# Reshaping a minibinder against a bacterial DUF3788 protein

A phenylalanine in a loop near the N terminus marked this site on the target, a bacterial DUF3788 family protein. A tryptophan-rich stretch of strand and loop supplied much of the remaining surface. All structures here were computed, and every statement about binding came from a prediction, not a measurement.

Target sequence: MAPAVVSAWEDQFVRPSRDDLLEGLNKQDRALVDRCLSRLESIPRCRMGIAWHGIPWRWTLRFTTDNKTPVAFIIPEPRRPQLAIPLSADDMDRLDFRKLSRAIREGISLASAINGIVWSEWVLSSKTQTDELLKLLDARLIGVGLVESPES

Starting 79-residue minibinder: MKRRRFTRKEERLFERMAERLQERGQRQYEENYALGMPLKGKFSRAAFVITQADLDRFKERLQTSPAFFAKAKREFLGE

The two are predicted to dock like this:
């Protein structure tokens, strides 16, 4: 019996290209993911890889430093794209939590903390929410040394 | 497309590819550990196990798609 056609994102047997994963997203979702990619791909010494992160994330766009320090993960799930940002205590100290929306703060509070790193993730839902998440990404980029702090 | 029978050579290739697929799961779990990701819950070892049902689906797809077989050889065997 022939297998059903599945999205590139969930097919563990076929390594997808970046473009294969993006083709599975509708127009709105693609625009939100592109917003994240535009920021991350503009960063010198930020490496992109495509890896199978098990059933929860499946094929994931993984962003790391040259030394394999994790920066961000884009989970291009059709109709439910997600951005995950590991945040150290120092990264979080650079954020003004009073200025973060409730949904963003809740994503941080629900995250697992391992060795002082909080592994937060969010479904991308709007341009405004995505722009807020990119501020968190900037805090992480500064914390891993890929972007200079504005006050330094 | 109909599920064709493997030759003896193809059966050996499948066994090697299946082993490499299982090793990939273990390697990805270990990479998650090295990245400092949480290993309890959704990223536990169980999330990376290749089940017998997965292997049966893999074999069936190899038997029904020559293009997929060629892709799998490149991915898992470097051929």
């Amino acid at each position: 019996m022939a297998p059903a056609v599945v999205s590139a994102w969930e097919d563990q047997f076929v390594r997808p290209s970046r473009d294969d994963l993006l083709e599975g997203l509708n127009k709105q979702d693609r625009a939100l993911v592109d917003r994240c990619l535009s920021r991350l791909e503009s960063i010198p010494r930020c490496r992109m890889g495509i890896a199978w992160h098990g059933i929860p994330w499946r094929w994931t766009l993984r962003f790391t430093t040259d030394n394999k320090t994790p920066v961000a993960f884009i989970i291009p799930e059709p109709r439910r794209p997600q951005l995950a940002i590991p945040l150290s205590a120092d990264d979080m100290d650079r954020l003004d939590f009073r200025k973060l929306s409730r949904a963003i703060r809740e994503g941080i509070s629900l995250a697992s903390a391992i060795n002082g790193i909080v592994w937060s993730e969010w479904v991308l839902s709007s341009k405004t929410q995505t722009d807020e998440l990119l501020k968190l990404l900037d805090a992480r980029l500064i914390g891993v040394g890929l972007v200079e702090s504005p006050e330094s | 497309m109909k599920r064709r029978r493997f030759t003896r050579k193809e059966e050996r290739l499948f066994e090697r590819m299946a082993e490499r697929l299982q090793e990939r799961g273990q390697r990805q779990y270990e990479e998650n550990y090295a990245l400092g990701m949480p290993l309890k819950g959704k990223f536990s070892r169980a999330a990376f196990v290749i089940t017998q049902a997965d292997l049966d689906r893999f074999k069936e797809r190899l038997q029904t798609s020559p293009a997929f077989f060629a892709k799998a050889k490149r991915e898992f065997l470097g051929e």

Below, target residues are labelled as such; all others belong to the binder.

## Step 1: L21W + K42M + F58W

L21 in helix 1 and F58 in helix 2 rested against target F13, while loop residue K42 touched target P56 and formed a salt bridge with target E121. Predicted binding was far weaker, so the starting sequence remained the working design. Both tryptophans still met target F13, and M42 kept target P56 but lost the salt bridge. F68 lost target F13, suggesting that the larger rings crowded it out.

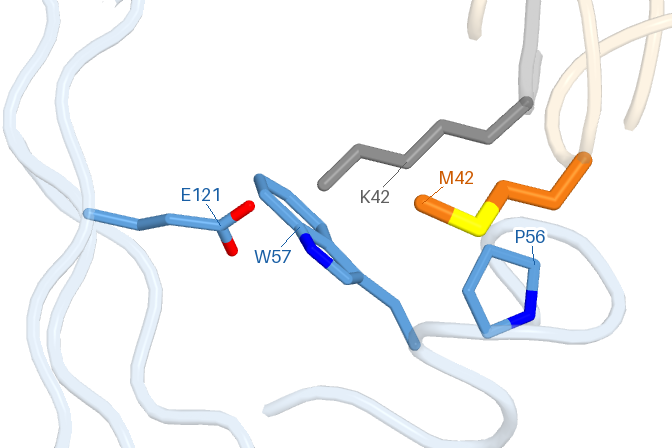
K42M near target P56, W57 and E121, with the old side chain gray, the new one orange and target residues blue. In every panel, a dashed line is a polar contact in that particular model; the description keeps to bonds found in a majority of the models.

## Step 2: Q28N + N32T

In helix 1, Q28 lay against target W52 and N32 hydrogen-bonded to target H53. The pair was predicted to boost binding and entered the working design. N28 and T32 preserved both interactions, leaving no obvious local explanation. In helix 3, K71 reached target V14 and E75 hydrogen-bonded to the backbone of target R15, which may have contributed.

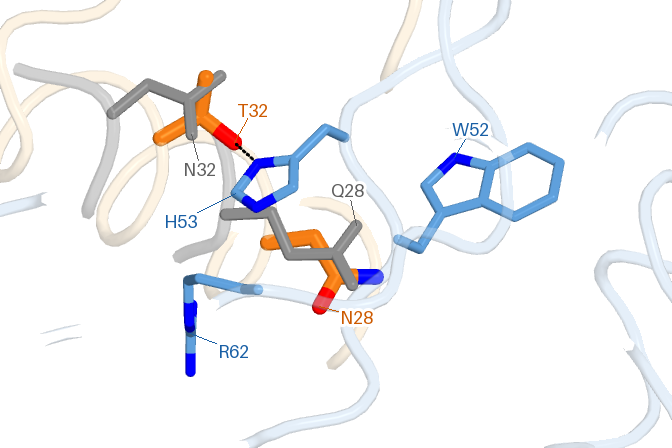
Q28N and N32T beside target W52, H53 and R62.

## Step 3: P38M + F43I + F48H

Along the binder's loop, P38 contacted target I114 and W119, F43 met target P56 and W57, and F48 covered target W52, H53 and G54. Predicted binding was weaker, and the changes were dropped. H48 added a hydrogen bond to the backbone of target G54, but M38 and I43 only grazed the surface. Lost nonpolar packing probably outweighed that bond.

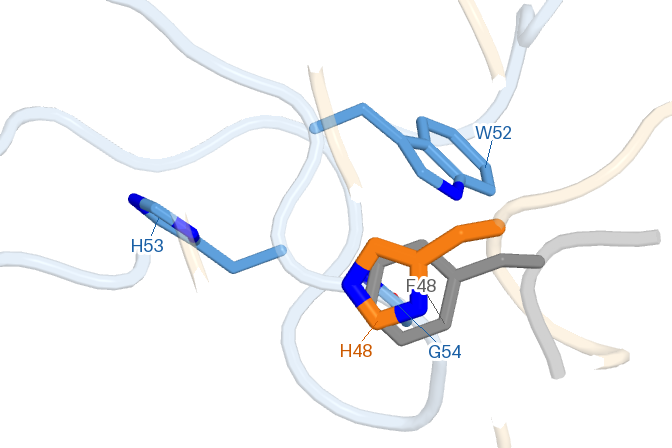
F48H with target W52, H53 and G54.

## Step 4: P38M + K42E + R57L

P38 sat against target I114 and W119, K42 against target P56, and R57 of helix 2 against target F13. This set was predicted to diminish binding greatly and was discarded. L57 retained its partner, but M38 found no lasting contact. E42 put a negative charge near target E121, so repulsion may have compounded the lost packing.

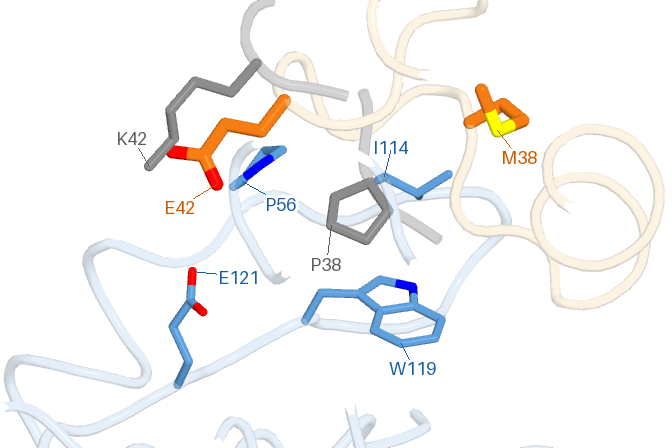
P38M and K42E near target P56, I114, W119 and E121.

## Step 5: T32Q + F58M

T32 hydrogen-bonded to target H53, and F58 leaned on target F13. Predicted binding came out weaker, leaving the working design unchanged. Both replacements kept those interactions, but N28, F43 and R57 lost packing elsewhere. The flexible side chains may have supported the overall fit less well.

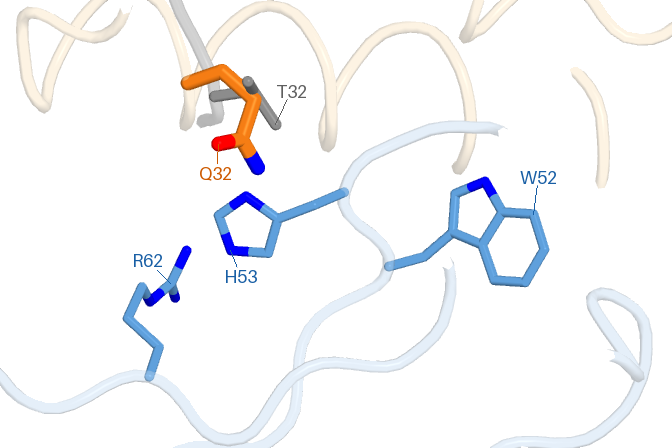
T32Q alongside target W52, H53 and R62.

## Step 6: L35E + R57Q

L35, at the end of helix 1, touched target F73, and R57 touched target F13. The changes were predicted to diminish binding and were not kept. Q57 held its contact, but E35 had no stable partner, and the binder shifted, losing hydrogen bonds to target H53 and W119. A carboxylate likely made a poor substitute for leucine beside an aromatic ring.

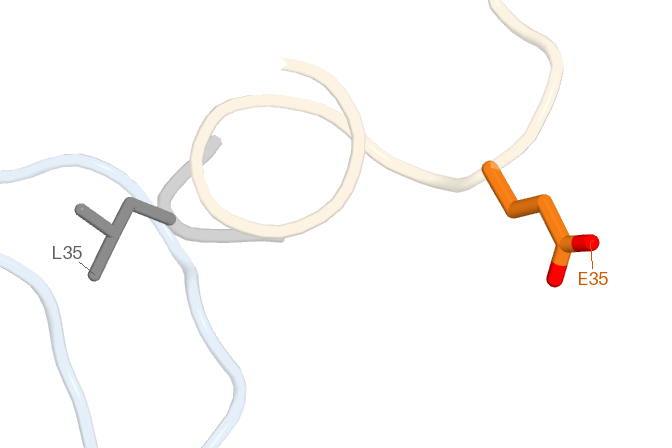
L35E, with the old binder superimposed on the new pose.

## Step 7: P38Q + K42E + R61S

P38 contacted target I114 and W119, K42 met target P56, and R61 in helix 2 formed a salt bridge with target D11. With these changes predicted binding was weaker, so the working design stood. Neither Q38 nor S61 engaged the target consistently, and E42 again lay near target E121. Lost packing, the missing salt bridge and repulsion were all plausible causes.

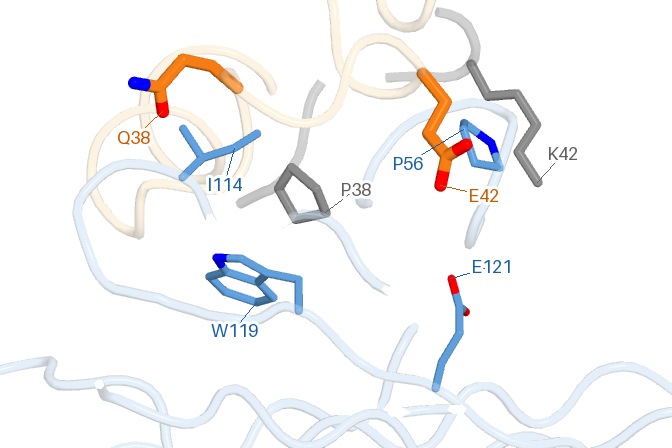
P38Q and K42E with target P56, I114, W119 and E121.

## Step 8: F43M + A47I + F68L

F43 rested on target P56 and W57, loop residue A47 brushed target G54, I55 and P56, and F68 in helix 3 covered target F13 and V14. Predicted binding was much weaker, and the set was rejected. I47 settled against target G54 and I55, but M43 disengaged and L68 only skimmed target V14. Removing two broad aromatic faces apparently cost more than isoleucine returned.

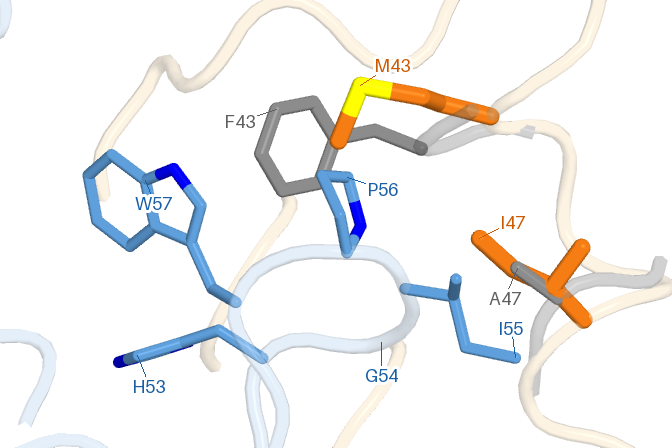
F43M and A47I near target H53, G54, I55, P56 and W57.

## Step 9: T32D + F43I + E75D

T32 hydrogen-bonded to target H53 and E75 to the backbone of target R15, while F43 lay on target P56 and W57. The combination was predicted to diminish binding and was set aside. D32 kept its bond, but I43 and D75 made only glancing contacts. Both shorter side chains may have lacked the necessary reach.

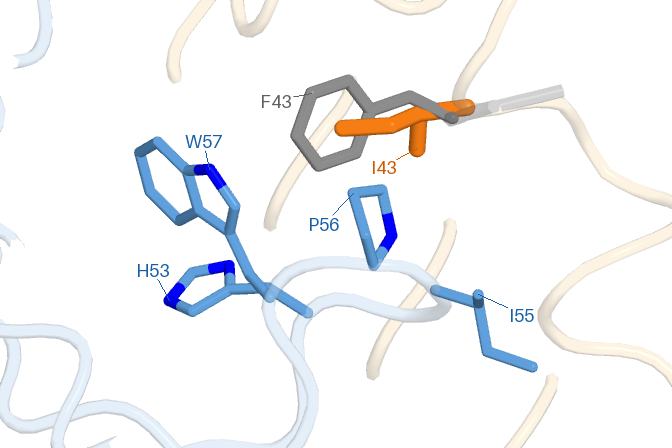
F43I beside target H53, I55, P56 and W57.

## Step 10: T32N + F48G

T32 bonded to target H53, and F48 spanned target W52, H53 and G54. Predicted binding was essentially unchanged, and the working design was retained. G48 gave up most of the ring's packing, while N32 hydrogen-bonded to target H53 and R62, and F43 reached target W119. Those gains may have offset the loss.

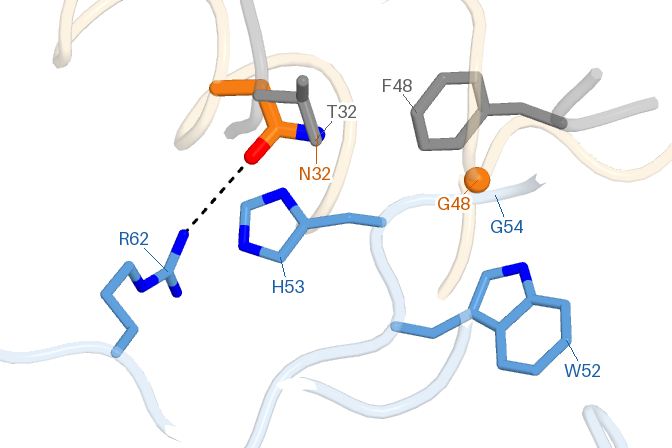
T32N and F48G with target W52, H53, G54 and R62.

## Step 11: K42P + E75N + F76L

K42 touched target P56; in helix 3, E75 bonded to the backbone of target R15 and F76 grazed target F13. Predicted binding was stronger, and all three changes were carried forward. P42 and L76 kept similar contacts, while N75 retained the bond and added packing against target V14 and R15. That closer fit, or a loop stiffened by proline, may have outweighed hydrogen bonds lost at T32 and G36.

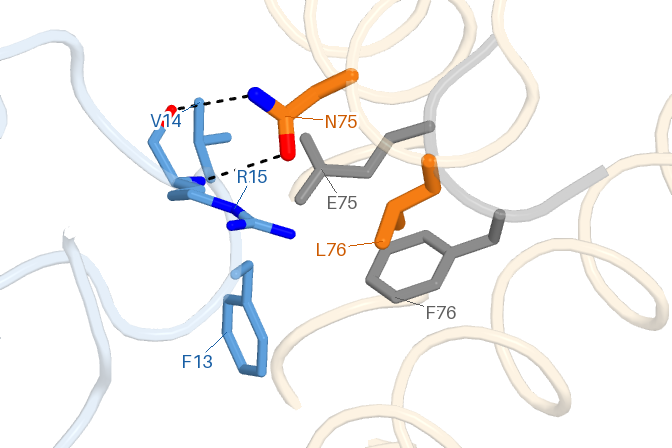
E75N and F76L near target F13, V14 and R15.

## Step 12: F43M + F68V

F43 still met target P56 and W57, and F68 met target F13 and V14. Replacing them was predicted to diminish binding, so both stayed. Neither M43 nor V68 maintained contact, although T32 and G36 regained their hydrogen bonds. As in step 8, lost aromatic packing was the likely cause, but the two positions could not be separated.

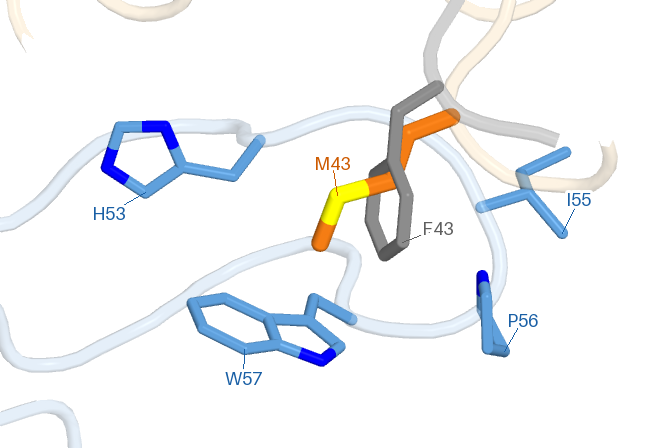
F43M alongside target H53, I55, P56 and W57.

## Step 13: F58W + R61M + N75Q

F58 contacted target F13, R61 paired with target D11, and N75 engaged target V14 and R15. Far weaker predicted binding ruled this set out. W58 and Q75 preserved their interactions, but neutral M61 lost the salt bridge. F68 also lost target F13, as in step 1, hinting again that tryptophan at 58 crowded this cluster.

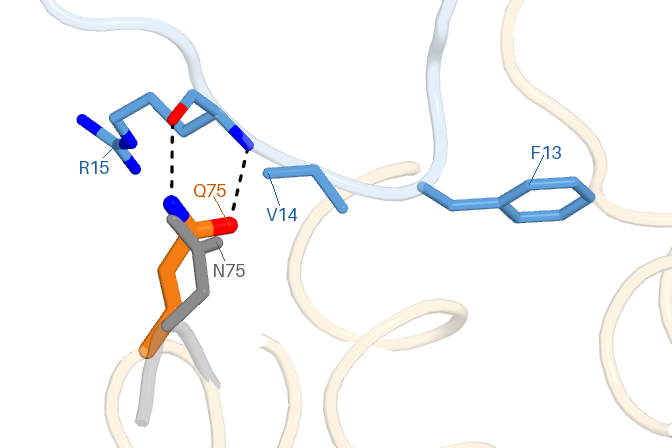
N75Q beside target F13, V14 and R15.

## Step 14: T32A + A47N

T32 now rested on target H53 without a hydrogen bond, and A47 lightly touched target W52, G54 and I55. These changes were predicted to boost binding and joined the working design. A32 only brushed target H53, while N47 made a backbone hydrogen bond to target W52 and packed against target G54 and I55. M37 gained target H53 and G36 recovered its bond to target W119, suggesting a better-seated loop.

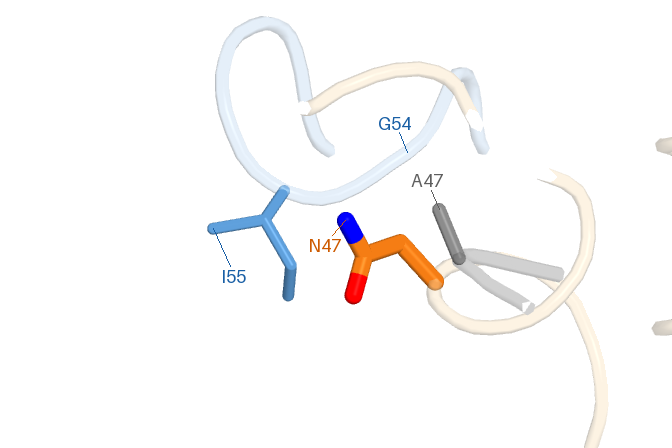
A47N with target G54 and I55.

## Step 15: R24M + F48W

R24 in helix 1 hydrogen-bonded to the backbones of target Q12 and F13 and lay against target W59 and the like-charged target R15. F48 covered target W52, H53 and G54, with a backbone bond to target Q12. Predicted binding was weaker, and neither change was adopted. M24 kept only target W59, and W48 kept its packing without the bond. The missing hydrogen bonds probably mattered more than any relief from charge repulsion.

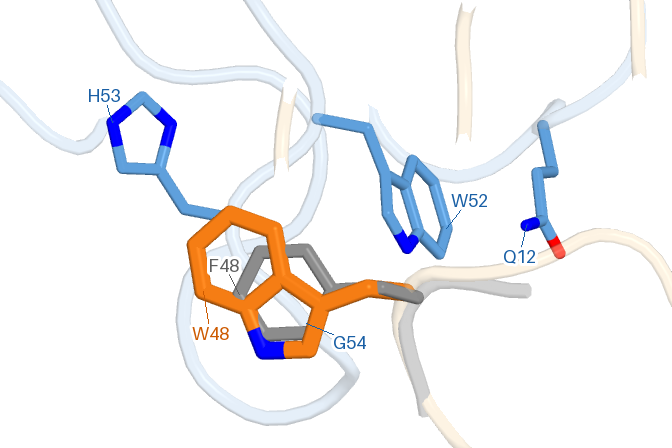
F48W near target Q12, W52, H53 and G54.

## Step 16: R24A + M37Y + F68M

R24 bonded to target Q12 and F13, loop residue M37 nestled against target H53, W57 and W119, and F68 covered target F13 and V14. The set was predicted to diminish binding sharply and was discarded. The binder could not be placed reliably, so no new contacts could explain the result. Disturbing three parts of the interface together may have been too much.

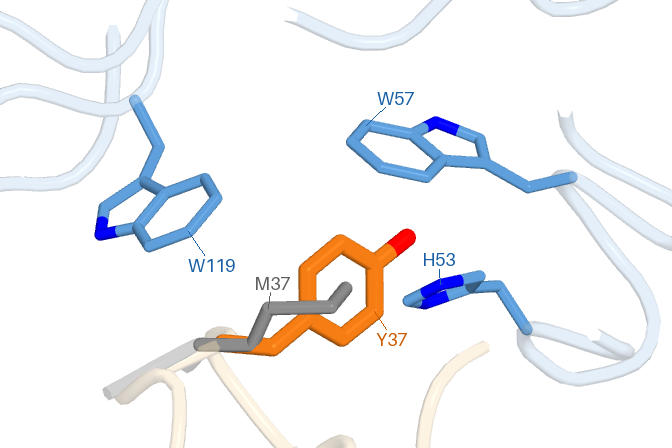
M37Y with target H53, W57 and W119.

## The resulting design

The best design came from step 14 and carried Q28N + N32A + K42P + A47N + E75N + F76L relative to the start. Its predicted binding was far stronger, and its interface was modelled with confidence.

Final sequence: MKRRRFTRKEERLFERMAERLQERGQRNYEEAYALGMPLKGPFSRANFVITQADLDRFKERLQTSPAFFAKAKRNLLGE

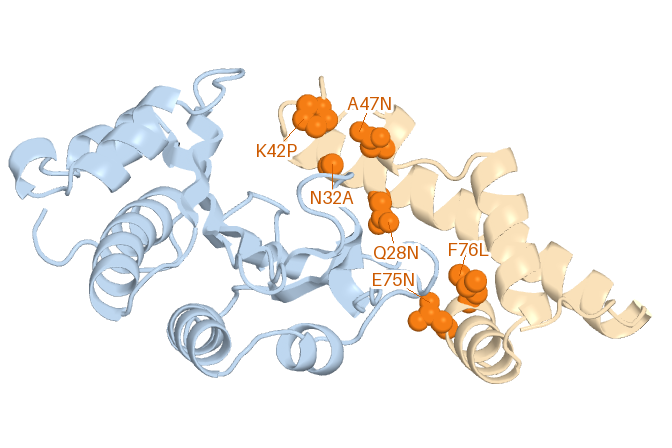
The final complex, with the target pale blue, the binder pale orange and side chains differing from the start as orange spheres.

## What this target wanted

The predictions favored a nonpolar cluster of L21, F58 and F68 around target F13, together with a loop presenting M37, P38 and F43 to target P56, W57, I114 and W119. L35 added nonpolar packing at target F73. Around these patches, they favored arginine at 24 for hydrogen bonds to the target backbone and at 61 for target D11; E31 paired with target R62 but was never varied. The improving combinations placed asparagine at 28, 47 and 75, proline at 42 and a small residue at 32.

Combinations with weaker predicted binding included those that removed P38, replaced the ring at 43 or 68, put tryptophan at 58, or introduced glutamate at 35 or 42. F48 packed broadly, yet its removal was tolerated in one pairing. Because every step combined changes, each single-position preference remained an inference.